# Antibody variants against peptide chain release factor 2

The target is peptide chain release factor 2 from Actinomycetes: MTRLTEVSREDLQARRQAILERVGTSYEDLKARAEGRSLVGDEWSAWDELREIEFLLGDDEATG

Starting Fv, with heavy (HC) and light (LC) chains each numbered sequentially: VH: QVQLVQSGAEVKKPGASVKVSCKASGYTSTFGIINWVRQAPGQGLEWMGWIYPSLGIPDYAQKVQGRVTMTADTSTSTAYMDLRSLRSDDTAVYYCARLSSPHGIFLLDVWGQGTTVTVSS VL: DIVMTQTPLSLSVTPGQPASISCKSSQSLVNSNGNTYLYWYLQKPGQPPQLLIYEVSNRASGVPDRFSGSGSGTDFTLKISRVEAEDVGIYYCMQINRLSRTFGQGTKVEIK

Folding the sequences together gives this model.
């Protein structure tokens, strides 16, 4: 598994936060509503990008 | 519908560099993560690396580390792969391909048409 | 890096007969989120690869149901229940993990 640099990880985390601020809600809210297929408008593209970022960061946040 | 259109064929001498472009078009899609894959004549597919265009963050396959730079210009929806210090065994078709996660499903499904790079003395 | 090993590297198949391609990974492809990111591609001559199967067993849009994928962990299989002339080409398995993508060596399928 290819290791991210510490700088790249910090940039991805900041991007994640910026996306959440743009849509005005929490990751947990988006996740729950994505599972219920109730996201609206640009929330789908935000969720898709968040999923890409989480994939690049790895599972640390999903597993705790 | 997302399409990836690559720059045209290149003929280079050993020691030169080549820069291949990959332009995404499509009005409703995210740019995604752009992967570069090459295929030498009669050989299999070899992943070279990826770039996350939103932040310009790349990662490279170990085999090409040090010789490749992947960049992106989000204002033109174009990704670039610059391969330096070319050798004859770099002769290949170079593909870009988009990794995206529509509704949480990761797909490497959109591929460019390929760019033939020939390295010969 | 994860190594993907395909067998066989070449198949000659009589039209209408089944074909089976094995792909083995050097380590488990199960992500910690429970998903397995194993993919199958067909590359026809002079074309870029086209996606057949995503996440082990799901057919991509427009892929005929004679193609099926199966497997788990490190062992995966692509099956073609009845090979047709249009199925000729090179089949690749591919893994996606968080930072890398690795292809198998390819399996060339020809009509006998």
């Amino acid at each position: 598994m290819t290791r991210l640099t510490e700088v790249s990880r910090e940039d991805l985390q900041a991007r994640r936060q910026a996306i959440l601020e743009r849509v005005g809600t929490s990751y947990e809210d988006l996740k729950a509503r994505a599972e219920g297929r109730s996201l609206v408008g640009d929330e789908w593209s935000a969720w898709d990008e968040l999923r890409e970022i989480e994939f690049l960061l790895g599972d640390d946040e999903a597993t705790g | 519908q997302v399409q990836l259109v690559q720059s045209g064929a290149e003929v280079k001498k050993p020691g030169a560099s080549v820069k291949v472009s990959c332009k995404a078009s499509g009005y409703t899609s995210t740019f995604g993560i752009i992967n570069w894959v090459r295929q030498a004549p009669g050989q299999g597919l070899e992943w070279m690396g990826w770039i996350y265009p939103s932040l310009g963050i790349p990662d490279y396959a170990q085999k090409v580390q040090g010789r490749v730079t992947m960049t992106a210009d989000t204002s033109t929806s174009t990704a670039y792969m610059d391969l330096r210090s070319l050798r004859s065994d770099d002769t290949a078709v170079y593909y870009c391909a988009r990794l995206s996660s529509p509704h949480g499903i990761f797909l490497l499904d959109v591929w460019g048409q390929g760019t033939t790079v020939t390295v010969s003395s | 890096d994860i190594v993907m090993t395909q067998t066989p590297l070449s198949l000659s198949v009589t039209p209408g007969q089944p074909a089976s391609i094995s792909c083995k990974s050097s380590q488990s492809l199960v992500n910690s989120n429970g998903n397995t990111y194993l993919y199958w591609y067909l590359q026809k001559p002079g074309q870029p690869p086209q996606l057949l199967i995503y996440e082990v067993s799901n057919r991509a849009s427009g892929v005929p149901d004679r193609f099926s994928g199966s497997g788990s962990g490190t062992d995966f299989t692509l099956k073609i229940s009845r090979v047709e002339a249009e199925d000729v080409g090179i089949y690749y398995c591919m893994q996606i993990n968080r930072l890398s993508r690795t292809f198998g060596q390819g399996t060339k399928v020809e009509i006998k």

All structures and binding outcomes here are computed predictions, and none comes from an assay.

## Variant 1: LC Leu99 to Val

The change is predicted to be neutral and is not kept. The shorter CDR-L3 side chain gives up packing against target Arg3 and Leu4 and only grazes Thr2, suggesting that this packing contributes little.

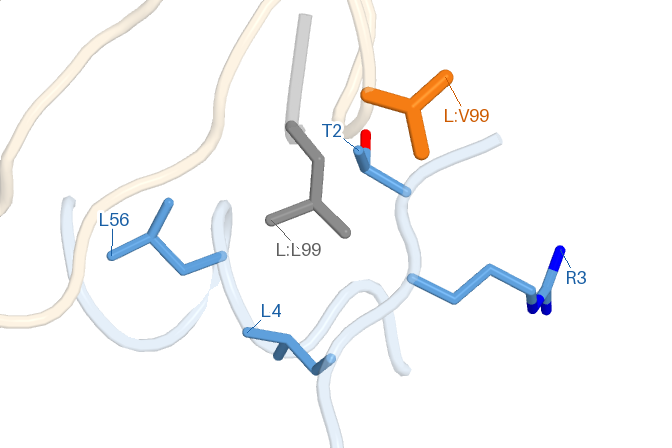
LC Leu99 to Val near target Thr2, Arg3 and Leu4, with the old side chain gray, the new orange and target residues blue. These views use one predicted model apiece and draw its polar contacts as dashes; the text follows the consensus of the predictions, so the two can differ.

## Variant 2: HC His103 to Arg, HC Phe106 to Leu, LC Leu99 to Val

Predicted binding is unchanged, so the starting design stays. In CDR-H3, HC Arg103 retains the packing with target Trp44 and the backbone hydrogen bond to Asp48. HC Leu106 keeps target Phe55 but releases Arg51 and Glu52, while LC Val99 rests against target Arg3.

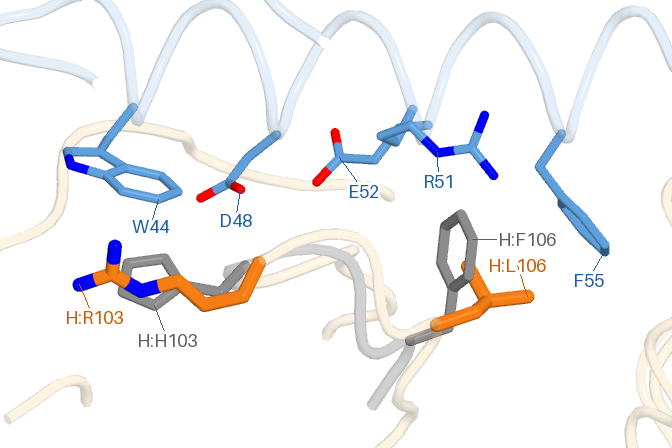
HC His103 to Arg and Phe106 to Leu, with target Trp44, Asp48 and Phe55.

## Variant 3: LC Asn97 to His

This CDR-L3 change is predicted to be tolerated, without a gain to keep. Both side chains merely brush target Phe55, so little appears to be at stake.

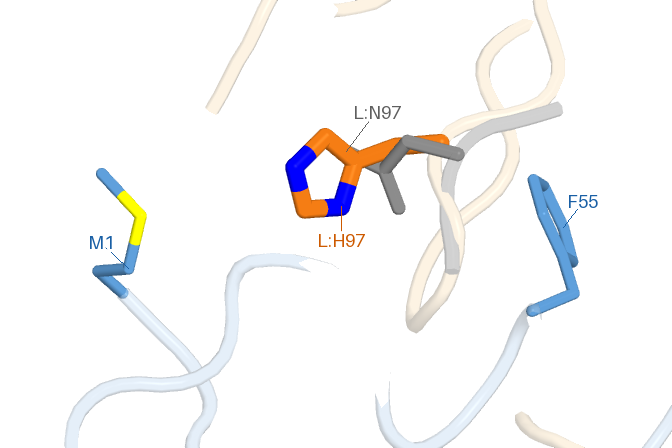
LC Asn97 to His, with target Met1 and Phe55.

## Variant 4: HC Ser101 to Ala, LC Asn33 to Lys

Predicted binding is improved, making this the running best. The direct contacts do not explain why: HC Ala101 loses hydrogen bonds to target Asp48 and Glu52, and LC Lys33, in CDR-L1, approaches the like-charged target Lys31. New hydrogen bonds from LC Val30 and Asn31 to Thr63 and Asp60 in the target's tail may compensate.

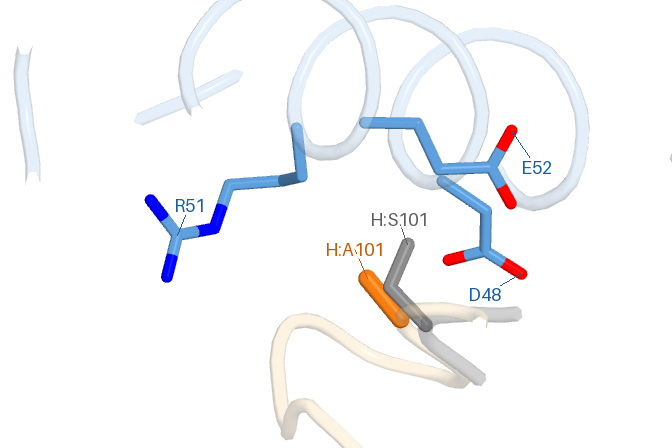
HC Ser101 to Ala, with target Asp48, Arg51 and Glu52.

## Variant 5: HC Leu99 to Ala, LC Leu29 to Met, LC Tyr37 to Arg

The combination is predicted to be damaging and is dropped. LC Arg37 forms salt bridges with target Asp60 and Glu61, but HC Ala99 no longer reaches target Phe55, and LC Met29 makes no lasting contact. The pose shifts, and CDR-H3 loses backbone hydrogen bonds to target Asp48 and Arg51, which may outweigh the new charge pairs.

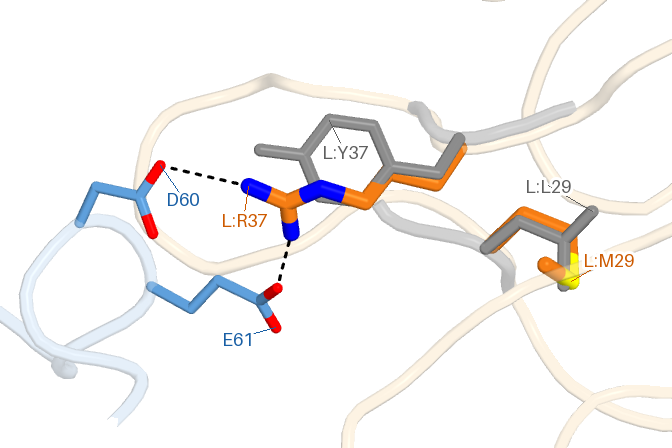
LC Tyr37 to Arg and Leu29 to Met, with target Asp60 and Glu61 and the old binder overlaid on the new pose.

## Variant 6: HC Ile57 to Thr, LC Asn31 to Asp

Predicted binding is reduced, and neither change is kept. In CDR-H2, the smaller, polar HC Thr57 holds target Ser8 but loses hydrophobic Leu12. LC Asp31 loses the asparagine's hydrogen bond to the target Asp60 backbone, plausibly because the acidic tail repels it.

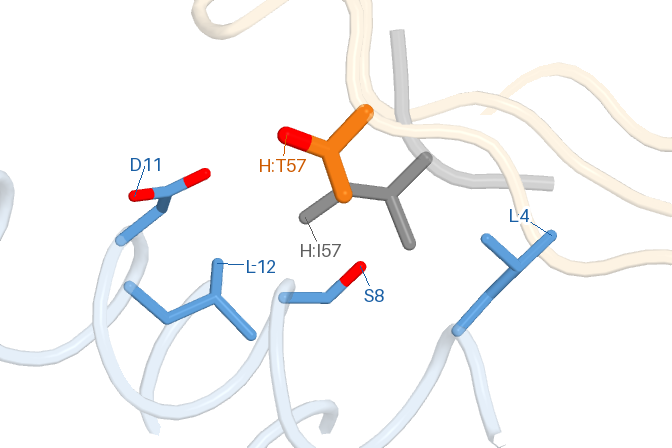
HC Ile57 to Thr, with target Ser8 and Leu12.

## Variant 7: HC Phe31 to Arg, HC His103 to Tyr, HC Phe106 to Leu

Together these are predicted to be advantageous, and all carry forward. In CDR-H1, where phenylalanine had no stable partner, HC Arg31 hydrogen-bonds to target Ser45 and lies against Glu49. HC Tyr103 preserves the histidine's contacts, and HC Leu106 keeps target Phe55. Arginine plausibly suits this acidic helix, though its effect is not isolated.

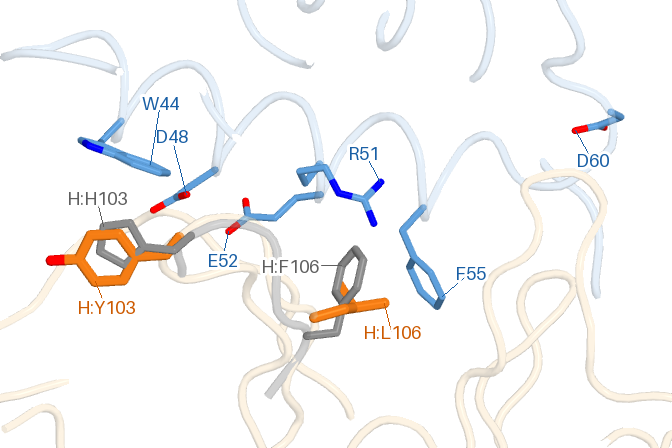
HC His103 to Tyr and Phe106 to Leu, with target Trp44, Asp48 and Phe55.

## Variant 8: HC Pro102 to Val

Valine is predicted to be beneficial and joins the running best. Like proline, it hardly touches target Asp48, so the effect is probably indirect. Removing the ring may let CDR-H3 settle: HC Ala101 gains packing and a backbone hydrogen bond with target Glu52. HC Ser54 also bonds to target Arg15.

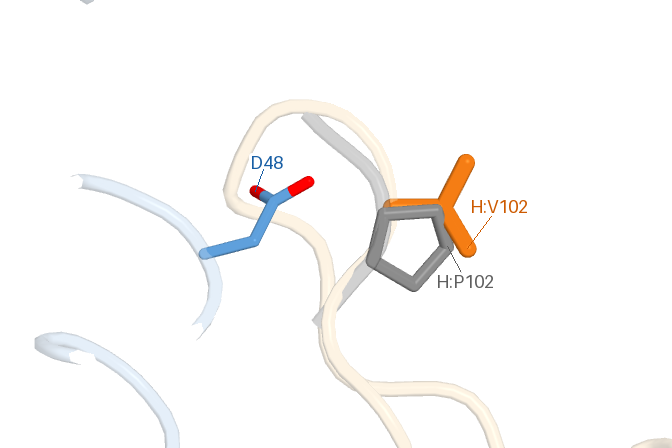
HC Pro102 to Val, with target Asp48.

## Variant 9: HC Arg31 to Phe, HC Tyr103 to Leu, LC Lys33 to Asn

This set is predicted to be deleterious and is discarded. In the running best, HC Arg31 and LC Lys33 form salt bridges with target Glu52 and Glu54, respectively, and both bridges disappear. HC Leu103 preserves the tyrosine's contacts, so the lost charges are the likelier cause.

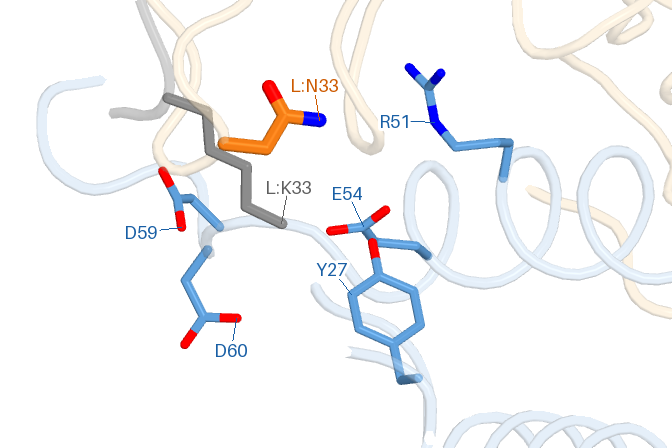
LC Lys33 to Asn, with target Arg51, Glu54 and Asp60.

## Variant 10: HC Tyr103 to Gly, LC Ile96 to Leu, LC Arg101 to Ser

Predicted binding is improved, and this becomes the running best. HC Gly103 gives up target Trp44 but keeps its backbone bond to Asp48. In CDR-L3, LC Leu96 maintains contact with target Phe55, while LC Ser101 loses it. HC Ile33 and Leu106 now pack against target Glu52, so reduced bulk may allow a closer fit.

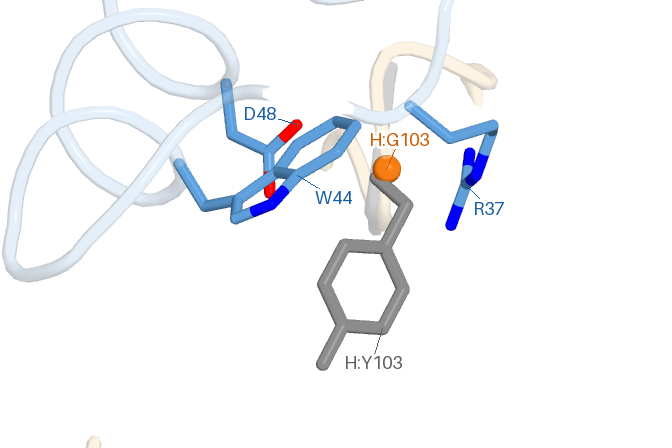
HC Tyr103 to Gly, with target Trp44 and Asp48.

## Variant 11: HC Gly32 to Arg, HC Leu99 to Phe, LC Asn31 to Arg

The variant is predicted to be strongly damaging and is rejected. HC Arg32 forms salt bridges with target Asp48 and Glu52, LC Arg31 pairs with target Asp60, and HC Phe99 retains target Phe55. However, HC Arg31 loses its own bridge to target Glu52 and ends up near the positive Arg15. The adjacent arginines may compete for one site.

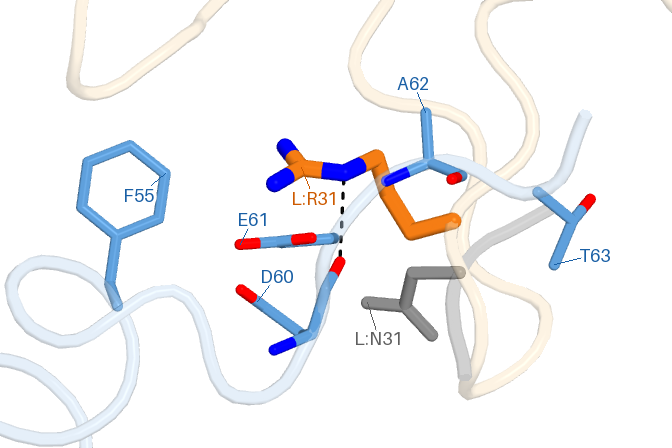
LC Asn31 to Arg, with target Asp60, Glu61 and Ala62.

## Variant 12: HC Ala101 to Ser, HC Val102 to Leu, LC Asn31 to Ser

These changes are predicted to be neutral, and the running best stands. HC Ser101 adds a hydrogen bond to target Asp48, HC Leu102 stays peripheral, and LC Ser31 still bonds to target Asp60. An added polar contact may only repay the cost of displacing water.

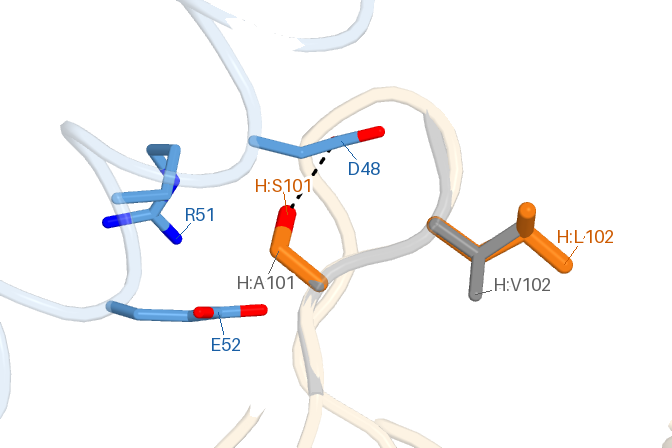
HC Ala101 to Ser and Val102 to Leu, with target Asp48 and Glu52.

## Variant 13: HC Ile33 to Asp, LC Tyr37 to Phe

Predicted binding is sharply reduced, so both are dropped. HC Asp33 loses the isoleucine's packing with target Glu52 and Leu56 and brings negative charge toward an acidic helix. LC Phe37 keeps target Phe55 but, lacking the hydroxyl, loses hydrogen bonds to Arg51 and Asp60. Either change could dominate.

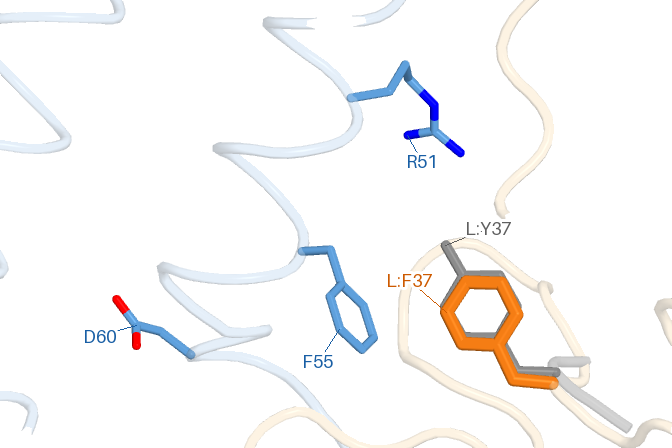
LC Tyr37 to Phe, with target Arg51, Phe55 and Asp60.

## Variant 14: HC Ala101 to Lys

This single change is predicted to be highly deleterious and is not kept. Alanine fits against target Asp48 and Glu52, whereas lysine pairs with target Asp60 in a different pose. The original site probably lacks room for a long side chain, even one of complementary charge.

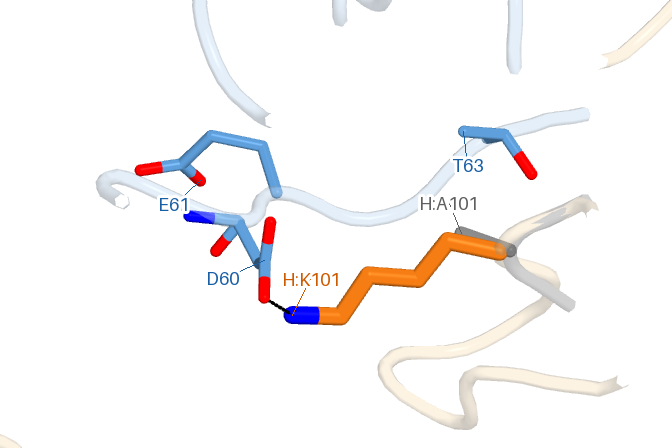
HC Ala101 to Lys, with target Asp60 and Glu61 and the old binder overlaid on the new pose.

## Variant 15: HC Gly103 to His, LC Val30 to Ile, LC Asn31 to Ser

Predicted binding is unchanged, leaving the running best in place. HC His103 regains target Trp44, LC Ile30 only skims the tail, and LC Ser31 bonds to target Asp60. Packing against target Trp44 again seems dispensable.

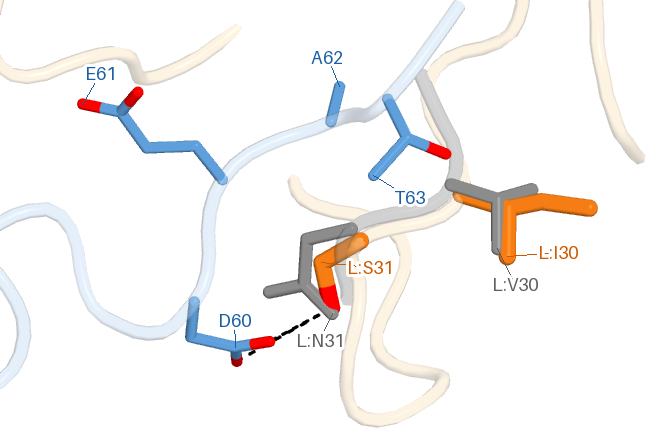
LC Asn31 to Ser and Val30 to Ile, with target Asp60 through Thr63.

## Variant 16: HC Leu106 to Pro, LC Ser28 to Thr, LC Leu99 to Gly

The trio is predicted to be severely damaging and is discarded. HC Pro106 loses target Glu52 and Phe55, LC Gly99 loses target Met1 and Arg3, and LC Thr28 sits clear of the target. LC Arg98 also releases target Phe55 and Leu56. Proline's rigidity and glycine's flexibility may each disturb a CDR3 loop.

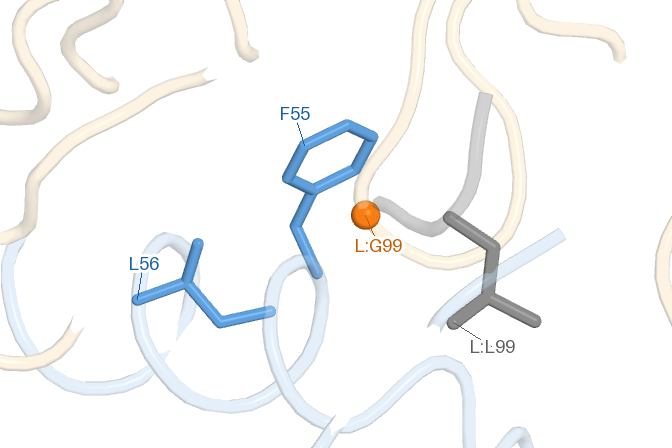
LC Leu99 to Gly, with target Phe55 and Leu56 and the old binder overlaid on the new pose.

## Variant 17: LC Val30 to Phe, LC Ser32 to Asn, LC Asn97 to Ile

Predicted binding is reduced, and the changes are set aside. LC Phe30 and Asn32 add backbone hydrogen bonds with target Thr63 and Glu61, while LC Ile97 remains marginal. Lost packing may matter more: LC Arg98 leaves target Phe55 and Leu56, and LC Lys33 leaves target Asp60.

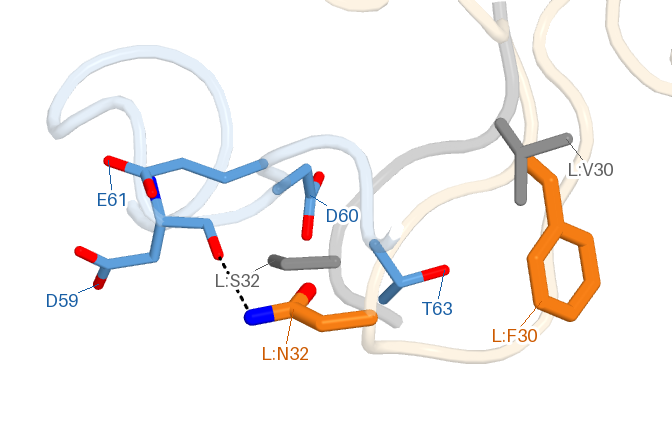
LC Ser32 to Asn and Val30 to Phe, with target Asp59, Glu61 and Thr63.

## The resulting design

Variant 10 is the overall best, with a confidently modelled interface and predicted binding far better than at the start. It carries HC Arg31, Ala101, Val102, Gly103 and Leu106, and LC Lys33, Leu96 and Ser101.

Its sequence: VH: QVQLVQSGAEVKKPGASVKVSCKASGYTSTRGIINWVRQAPGQGLEWMGWIYPSLGIPDYAQKVQGRVTMTADTSTSTAYMDLRSLRSDDTAVYYCARLSAVGGILLLDVWGQGTTVTVSS VL: DIVMTQTPLSLSVTPGQPASISCKSSQSLVNSKGNTYLYWYLQKPGQPPQLLIYEVSNRASGVPDRFSGSGSGTDFTLKISRVEAEDVGIYYCMQLNRLSSTFGQGTKVEIK

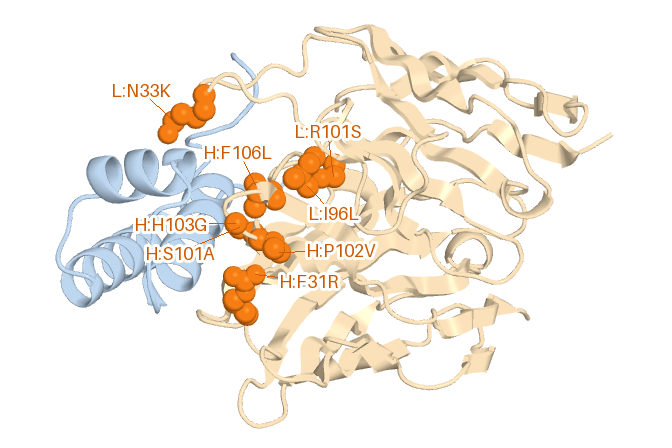
The final complex, with the target pale blue, the binder pale orange and changed side chains as orange spheres.

## What this target wants from a binder

The predictions favor hydrophobic cover for target Phe55, from HC Leu99, HC Leu106 and LC Leu96, and for target Leu56, from HC Ile33, Trp50 and Tyr52. LC Arg98 lies across both, while HC Leu55 and Ile57 cover target Leu12.

Around this core, they favor well-placed positive charges: HC Arg31 at target Asp48 and Glu52, and LC Lys33 at target Glu54. Target Asp60 suits neutral hydrogen-bonding partners, such as LC Tyr37 and Asn or Ser at LC 31. In CDR-H3, they favor a small residue at HC 101 and valine over proline at HC 102. HC 103 bonds through its backbone and accepts varied side chains.

They disfavor lysine at HC 101 and combinations that add acids near the acidic helix or tail, crowd arginines together, or strip packing from target Phe55 and Leu56. New salt bridges and hydrogen bonds are no guarantee of better predicted binding when established contacts are lost.